Side-chain preferences of a nanobody modelled against a Mov34/MPN/PAD-1 family protein

The target was a Mov34/MPN/PAD-1 family protein from Sphingomonadaceae: MAVILSSCIKAELLDWASKAGTEEVCGLLLGQGNEVEQAVLTQNVAESRTRHFEIDPKALLAANKASRSGGPQIVGYFHSHPDPVEPVPSDMDIASAANDGRYWLIIGCGEVKAWLPRPDGDGKIEAFEPVAIIEG

The starting binder was a nanobody (VHH): EVQLVESGGGVVQPGGSLRLSCVASRITLRLRQMAWYRQTPGNQRDWLATINIFGFASYADSVKGRFTVSRDNAKNTVYLQMNSLRPEDTALYYCRDFTKGYWGQGTLVTVSS

Computed backbone of the complex, before any changes:
Amino acid sequence: MAVILSSCIKAELLDWASKAGTEEVCGLLLGQGNEVEQAVLTQNVAESRTRHFEIDPKALLAANKASRSGGPQIVGYFHSHPDPVEPVPSDMDIASAANDGRYWLIIGCGEVKAWLPRPDGDGKIEAFEPVAIIEG
Amino acid sequence: EVQLVESGGGVVQPGGSLRLSCVASRITLRLRQMAWYRQTPGNQRDWLATINIFGFASYADSVKGRFTVSRDNAKNTVYLQMNSLRPEDTALYYCRDFTKGYWGQGTLVTVSS
């Protein structure tokens, strides 16, 4: 189980996270299958942006509409954990995850890590499985 | 060949304002994620602001509330409105096309104390 991510996109994610101060950055991963072709930075519209993220619903709606019309697919999401929080899913990340088969990239402590939601027997997300990042 | 040309730099007093422009040729900016960066001598280029492919903006903490990125698709141009300028904003300012990784040549902003 792996996601393909170029060094250029990885560097962009790290740069955005490092420059956002104490706030979480977030956005969409566009591409095909397990390959990330573009990371699209979106506005974090969460009420408490230092502890949470919420992808701007307008961006999400636009991306979903484009996908249904034959455009690029949403292959995943990304967000950052400001220092010193490690790039592992929080309890809030687990609570917010949908069973949609999409990758989550989390940035923290100068690293990017990839995750995939794991449903329980009832389809509720109980955890994230680590996913290898292959530099494409 | 794609070109990104920045303009609007100059000398301004602290507290002043400038508007930078980035005009593109041989690409259409409407469907592109575009960004502004700045660089001081001896340092890496620092990300400042991004306008995504859907037209929504994000900002680095150092400029949030003072800088505004926008685009005018009819003029194939991205802008950076810089307000409440400080001496530490003195730098060479670049625009960048994230989709293809193209850079402009830069425009110099000097905020004299």

All structures and binding outcomes described here were computational predictions, and none came from an experiment. Residues are numbered sequentially along each chain, not by an antibody scheme.

The site comprised a helix bearing target E12, W16 and K19, a strand and loop running from Q38 to Q43, and a small nonpolar patch where V40 met the helical A59, A62 and A63. In the starting nanobody, framework residues D46 and W47 and the CDR3 residue F98 lay against the first helix. Binder Q33 and N52 hydrogen-bonded to the strand's backbone, and binder F54 covered the patch. Every mutation was made in the binder, on the best design so far.

1. F98Y, in CDR3, gave a predicted gain over the starting design. The phenylalanine had rested against target E12 and W16, and tyrosine kept both contacts while adding a hydrogen bond to W16. The hydroxyl probably supplied a polar interaction at no cost to the ring's fit. The mutation was carried forward.

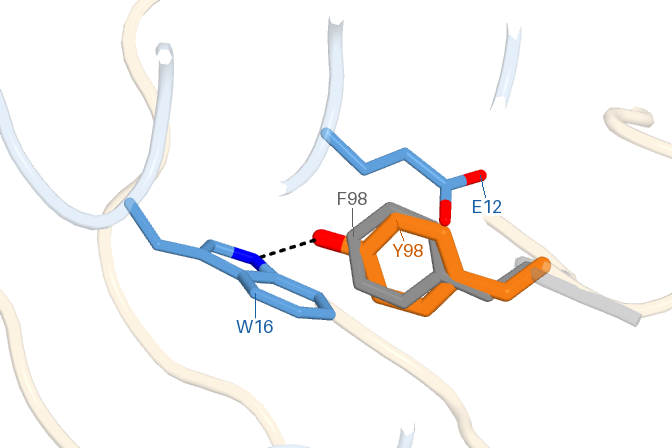
F98Y beside target E12 and W16, with the old side chain in gray, the new one in orange and target residues in blue. Each close-up shows one of several predicted models, with close polar atoms joined by dashes; the text goes by what most predictions agree on, which may be fewer bonds.

2. T99D was predicted to impair binding severely. The CDR3 threonine had only grazed target Q38, yet with aspartate the nanobody could not be placed reliably on the target. So slight a contact did not explain so large a loss.

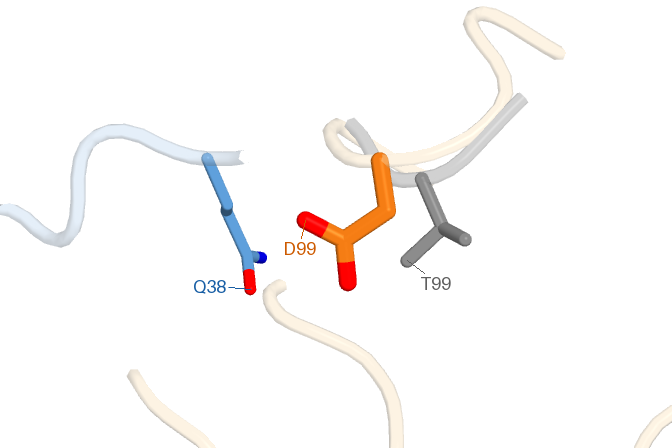
T99D near target Q38, with the variant superimposed on the earlier design's pose.

3. N52V+F56H was strongly disfavored by the calculation. In CDR2, N52 had touched target V40 and hydrogen-bonded to the backbone of L41, while F56 had leaned on target K58 and A59. No dependable complex emerged for the variant. A valine side chain cannot make that hydrogen bond, which may have mattered, but neither mutation was tested alone.

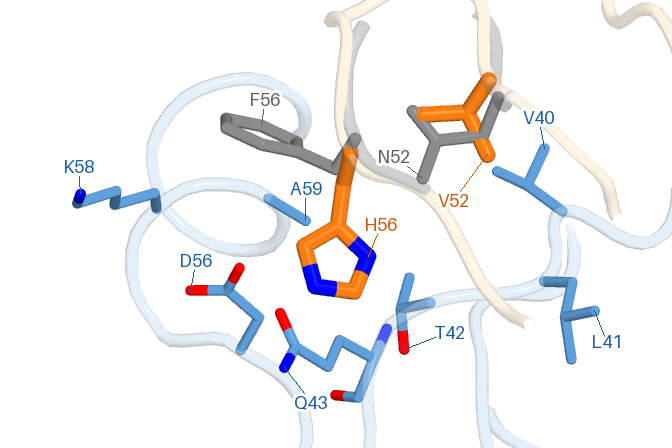
N52V+F56H overlaid on the earlier pose, with target V40 to Q43, D56, K58 and A59.

4. S58F+Y98G was predicted to be neutral. At binder position 58, phenylalanine gave up serine's hydrogen bond to the target T42 backbone but spread across L41, T42 and Q43. Glycine at 98 lost the tyrosine's hold on target W16, leaving only glancing contacts. Elsewhere, binder L31 and Q33 gained backbone hydrogen bonds with target Q38, while binder I53 and F54 left target V40. New contacts may have offset the missing ring in a somewhat rearranged interface. The pair was not retained.

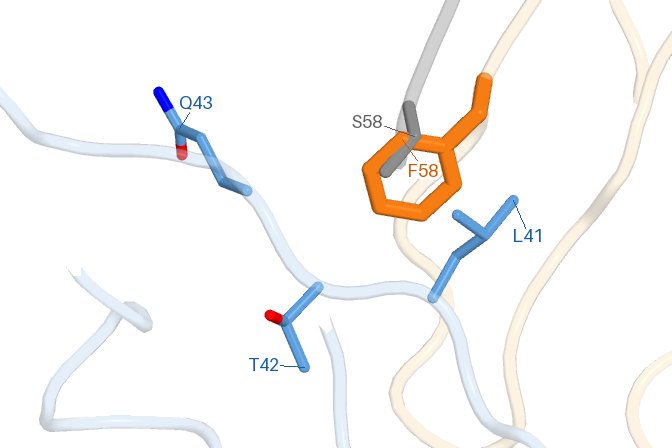
S58F with target L41, T42 and Q43.

5. Q33L, in CDR1, produced a large predicted loss. Glutamine had lain against target W16 and hydrogen-bonded to the backbone of A39 and L41, whereas the leucine variant had no trustworthy binding geometry. Leucine is similar in size but lacks the amide, suggesting that the strand's exposed backbone needed a polar partner here.

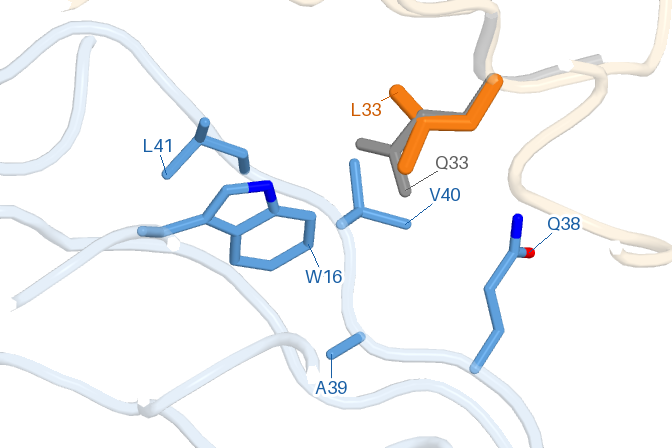
Q33L placed on the earlier pose, beside target W16 and Q38 to L41.

6. F54M+Y98R was predicted to be highly deleterious. It removed two aromatic rings, that of F54 from the nonpolar patch and that of Y98 from target E12 and W16. Although arginine could in principle pair with E12, the model gave no credible arrangement, and the loss could not be apportioned between the mutations.

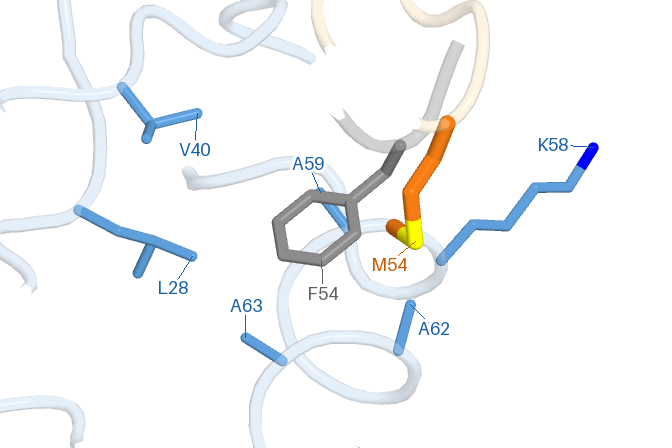
F54M superimposed on the earlier pose, among target L28, V40, K58, A59, A62 and A63.

7. A57S+R96K+K100S was predicted to improve binding. Binder R96 had only brushed target C8 and E12, whereas lysine formed a salt bridge with E12. Binder A57 had been marginally in contact with target Q43, K100 had made no persistent contact, and neither new serine engaged the target consistently. The salt bridge was the most visible explanation, although no design isolated it. All three mutations were carried forward.

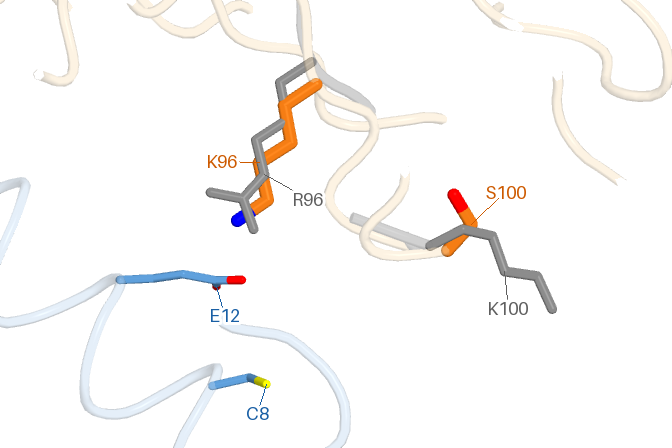
R96K and K100S, shown with target C8 and E12.

8. Y98N led to a large predicted loss. Asparagine hydrogen-bonded to target E12, but gave up the tyrosine's packing against E12 and W16 and its bond to W16. Binder Q33 also parted from target W16, and binder F54 from target A59. A small polar group was apparently a poor exchange for the broad face of a ring.

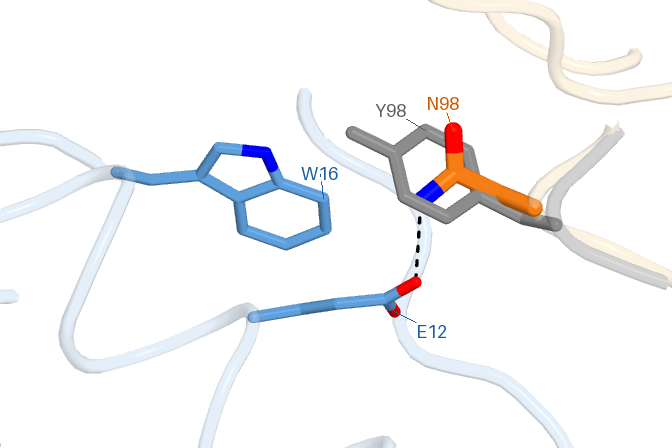
Y98N next to target E12 and W16.

9. The calculation strongly disfavored F54L. Phenylalanine had spanned target V40, A59, A62 and A63, but leucine reached only A59 and A62, and binder Q33 lost touch with target W16. Hydrophobicity alone seemed insufficient, perhaps because a surface of such short side chains is better covered by a wide, flat group.

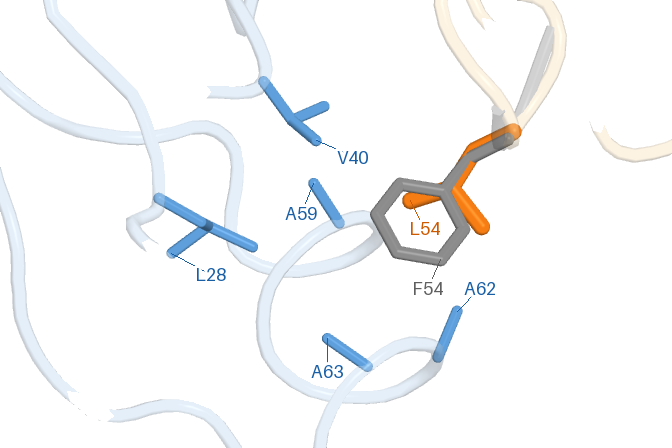
F54L with target L28, V40, A59, A62 and A63.

10. N52G+I53R was predicted to impair binding greatly. Both original residues had rested on target V40, and N52 had also bonded to the backbone of target L41. The variant's placement was too uncertain to interpret. Removing the amide, loosening the loop with glycine or bringing a charge up to a valine could each have contributed.

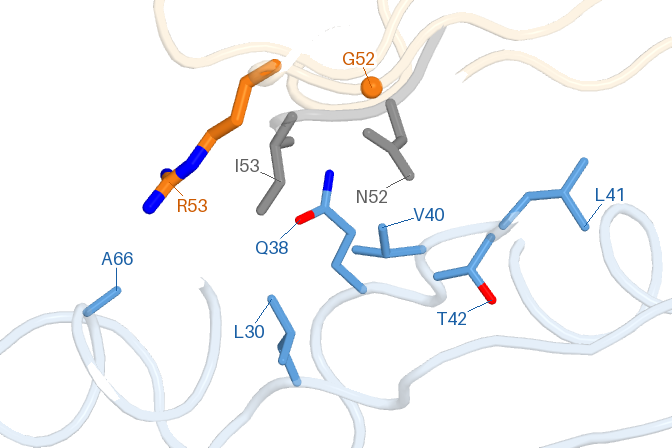
N52G+I53R overlaid on the earlier pose, with target L30, Q38, V40, L41, T42 and A66.

11. F54Y+F56S was predicted to be beneficial. Tyrosine preserved the ring's contacts with target V40, A59, A62 and A63. Serine at 56 touched target Q43, where the phenylalanine had instead lain on K58 and A59. A ring at 56 thus appeared dispensable, although the contacts did not reveal which mutation brought the gain. Both entered the best design so far.

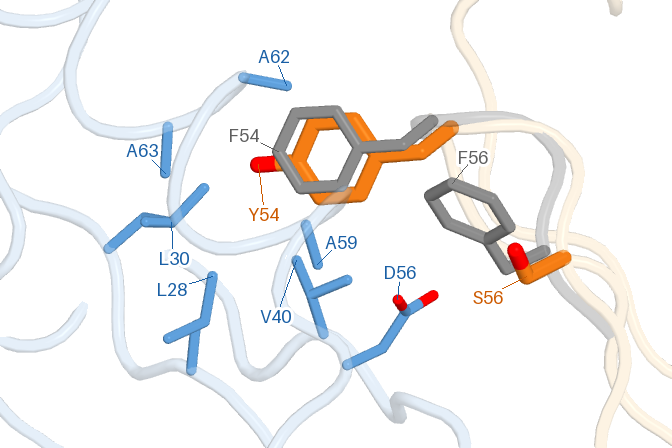
F54Y+F56S with target L28, L30, V40, D56, A59, A62 and A63.

12. For N52Y+S56E+Y98K, the predicted loss was large. The mutations replaced the amide bonded to target L41, the serine beside target Q43 and the ring on target E12 and W16, and no reliable complex resulted. Crowding of the strand by tyrosine was one possible cause among several.

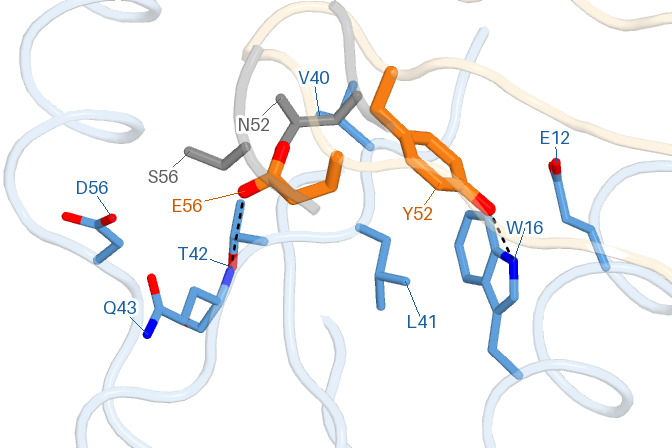
N52Y and S56E, shown with target E12, W16, V40 to Q43 and D56.

13. I53L+Y98L was heavily disfavored by the calculation. Leucine at 53 kept the contact with target V40, but leucine at 98 scarcely reached target E12 and W16 and could not hydrogen-bond as tyrosine had. Binder Q33 lost target W16, and binder S56 and S57 lost target Q43. The contacts pointed toward position 98 without excluding an effect at 53.

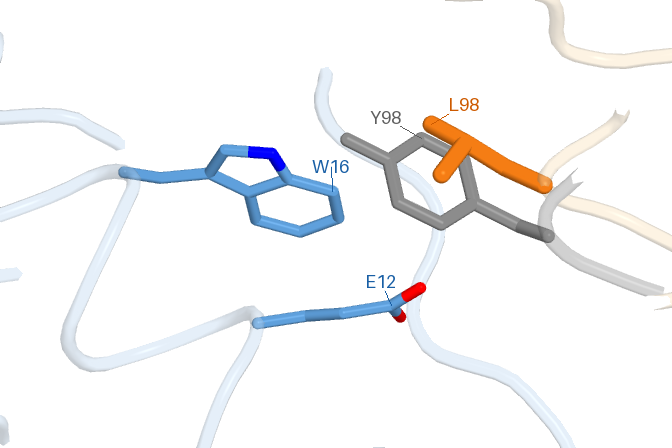
Y98L beside target E12 and W16.

14. Y54W+S57P+S58G was predicted to be strongly deleterious. Tryptophan covered the same patch as tyrosine and extended to target L28. Proline, which has no backbone NH, lost the backbone hydrogen bond that S57 by then made with target Q43, and glycine kept little of the contact between S58 and target L41. Binder I53 and S56 also disengaged from target V40 and Q43, respectively. Distortion of CDR2 was a plausible cause, so tryptophan itself could not be judged.

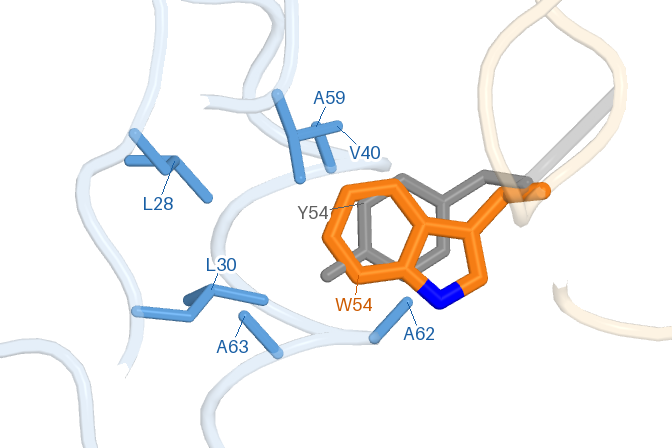
Y54W among target L28, L30, V40, A59, A62 and A63.

15. S57T+S58F+Y98Q brought a large predicted loss. Threonine lost the backbone bond to target Q43, while phenylalanine extended from target L41 to T42 and Q43. Glutamine stayed against target E12 and W16 but without the tyrosine's hydrogen bond. Binder W47 gained contact with target D15, and binder K96 regained a salt bridge to target E12 that had lapsed in the best design so far. Against this, binder Q33, W47 and N52 lost their packing with target W16, L41 and V40, respectively. The added contacts apparently did not make up for those displaced.

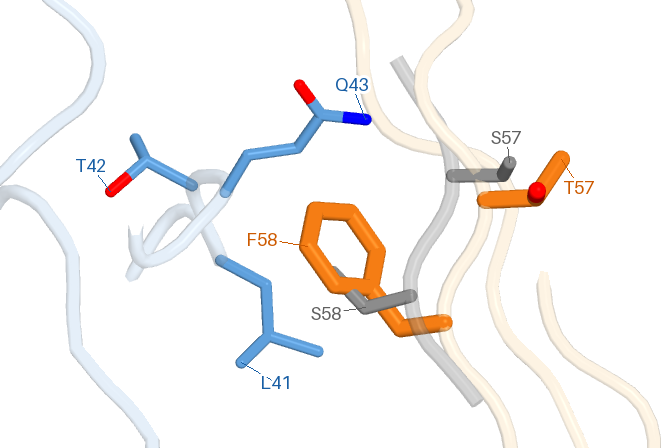
S57T and S58F alongside target L41, T42 and Q43.

16. I53S+S58H+Y98N was predicted to impair binding sharply. The replaced residues had contacted target V40, L41 and the E12 and W16 pair, respectively, and the variant could not be positioned with any certainty. Y98N had been highly deleterious alone and may have sufficed here, leaving the other two effects unknown.

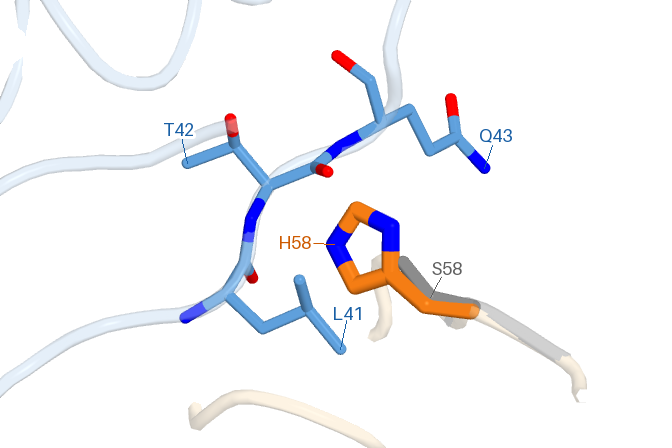
S58H placed on the earlier pose, near target L41, T42 and Q43.

The best design overall was design 11, which carried F54Y+F56S+A57S+R96K+F98Y+K100S. It showed a large predicted gain over the starting nanobody, and its interface was modelled with confidence.

Its sequence was: EVQLVESGGGVVQPGGSLRLSCVASRITLRLRQMAWYRQTPGNQRDWLATINIYGSSSYADSVKGRFTVSRDNAKNTVYLQMNSLRPEDTALYYCKDYTSGYWGQGTLVTVSS

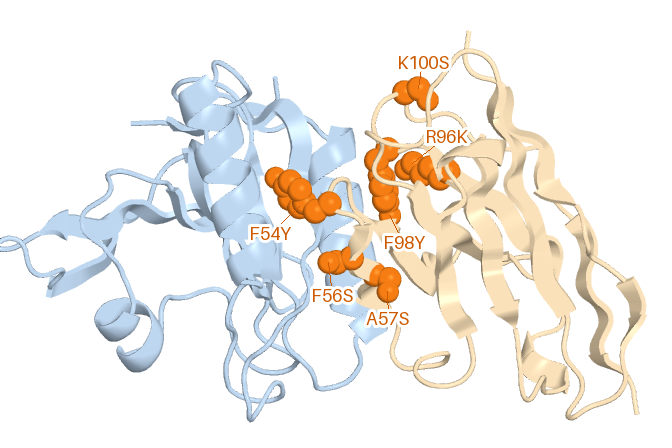
The whole final complex, with the target in pale blue, the binder in pale orange and side chains that differ from the start as orange spheres.

Taken together, the predictions favored a binder with two aromatic anchors and polar partners for the target strand. At binder position 98 they preferred tyrosine, which both lay against target E12 and W16 and hydrogen-bonded to W16. Every design without a ring there fell far behind, except the neutral S58F+Y98G with its rearranged contacts. At binder position 54 they favored phenylalanine or tyrosine over target V40, A59, A62 and A63. Along the strand they favored the amide of binder Q33 and probably that of N52, which was only ever changed in combination. Framework residues D46, W47, D61 and K64 engaged the target from W16 to E23 but were never varied.

Serines at binder positions 56, 57 and 100 and lysine at 96 were favored as parts of groups, and the lysine's salt bridge was absent from the final model. The predictions argued against leucine at 33 or 54, asparagine at 98 and aspartate at 99, and less directly against replacing N52 or putting proline or glycine into CDR2.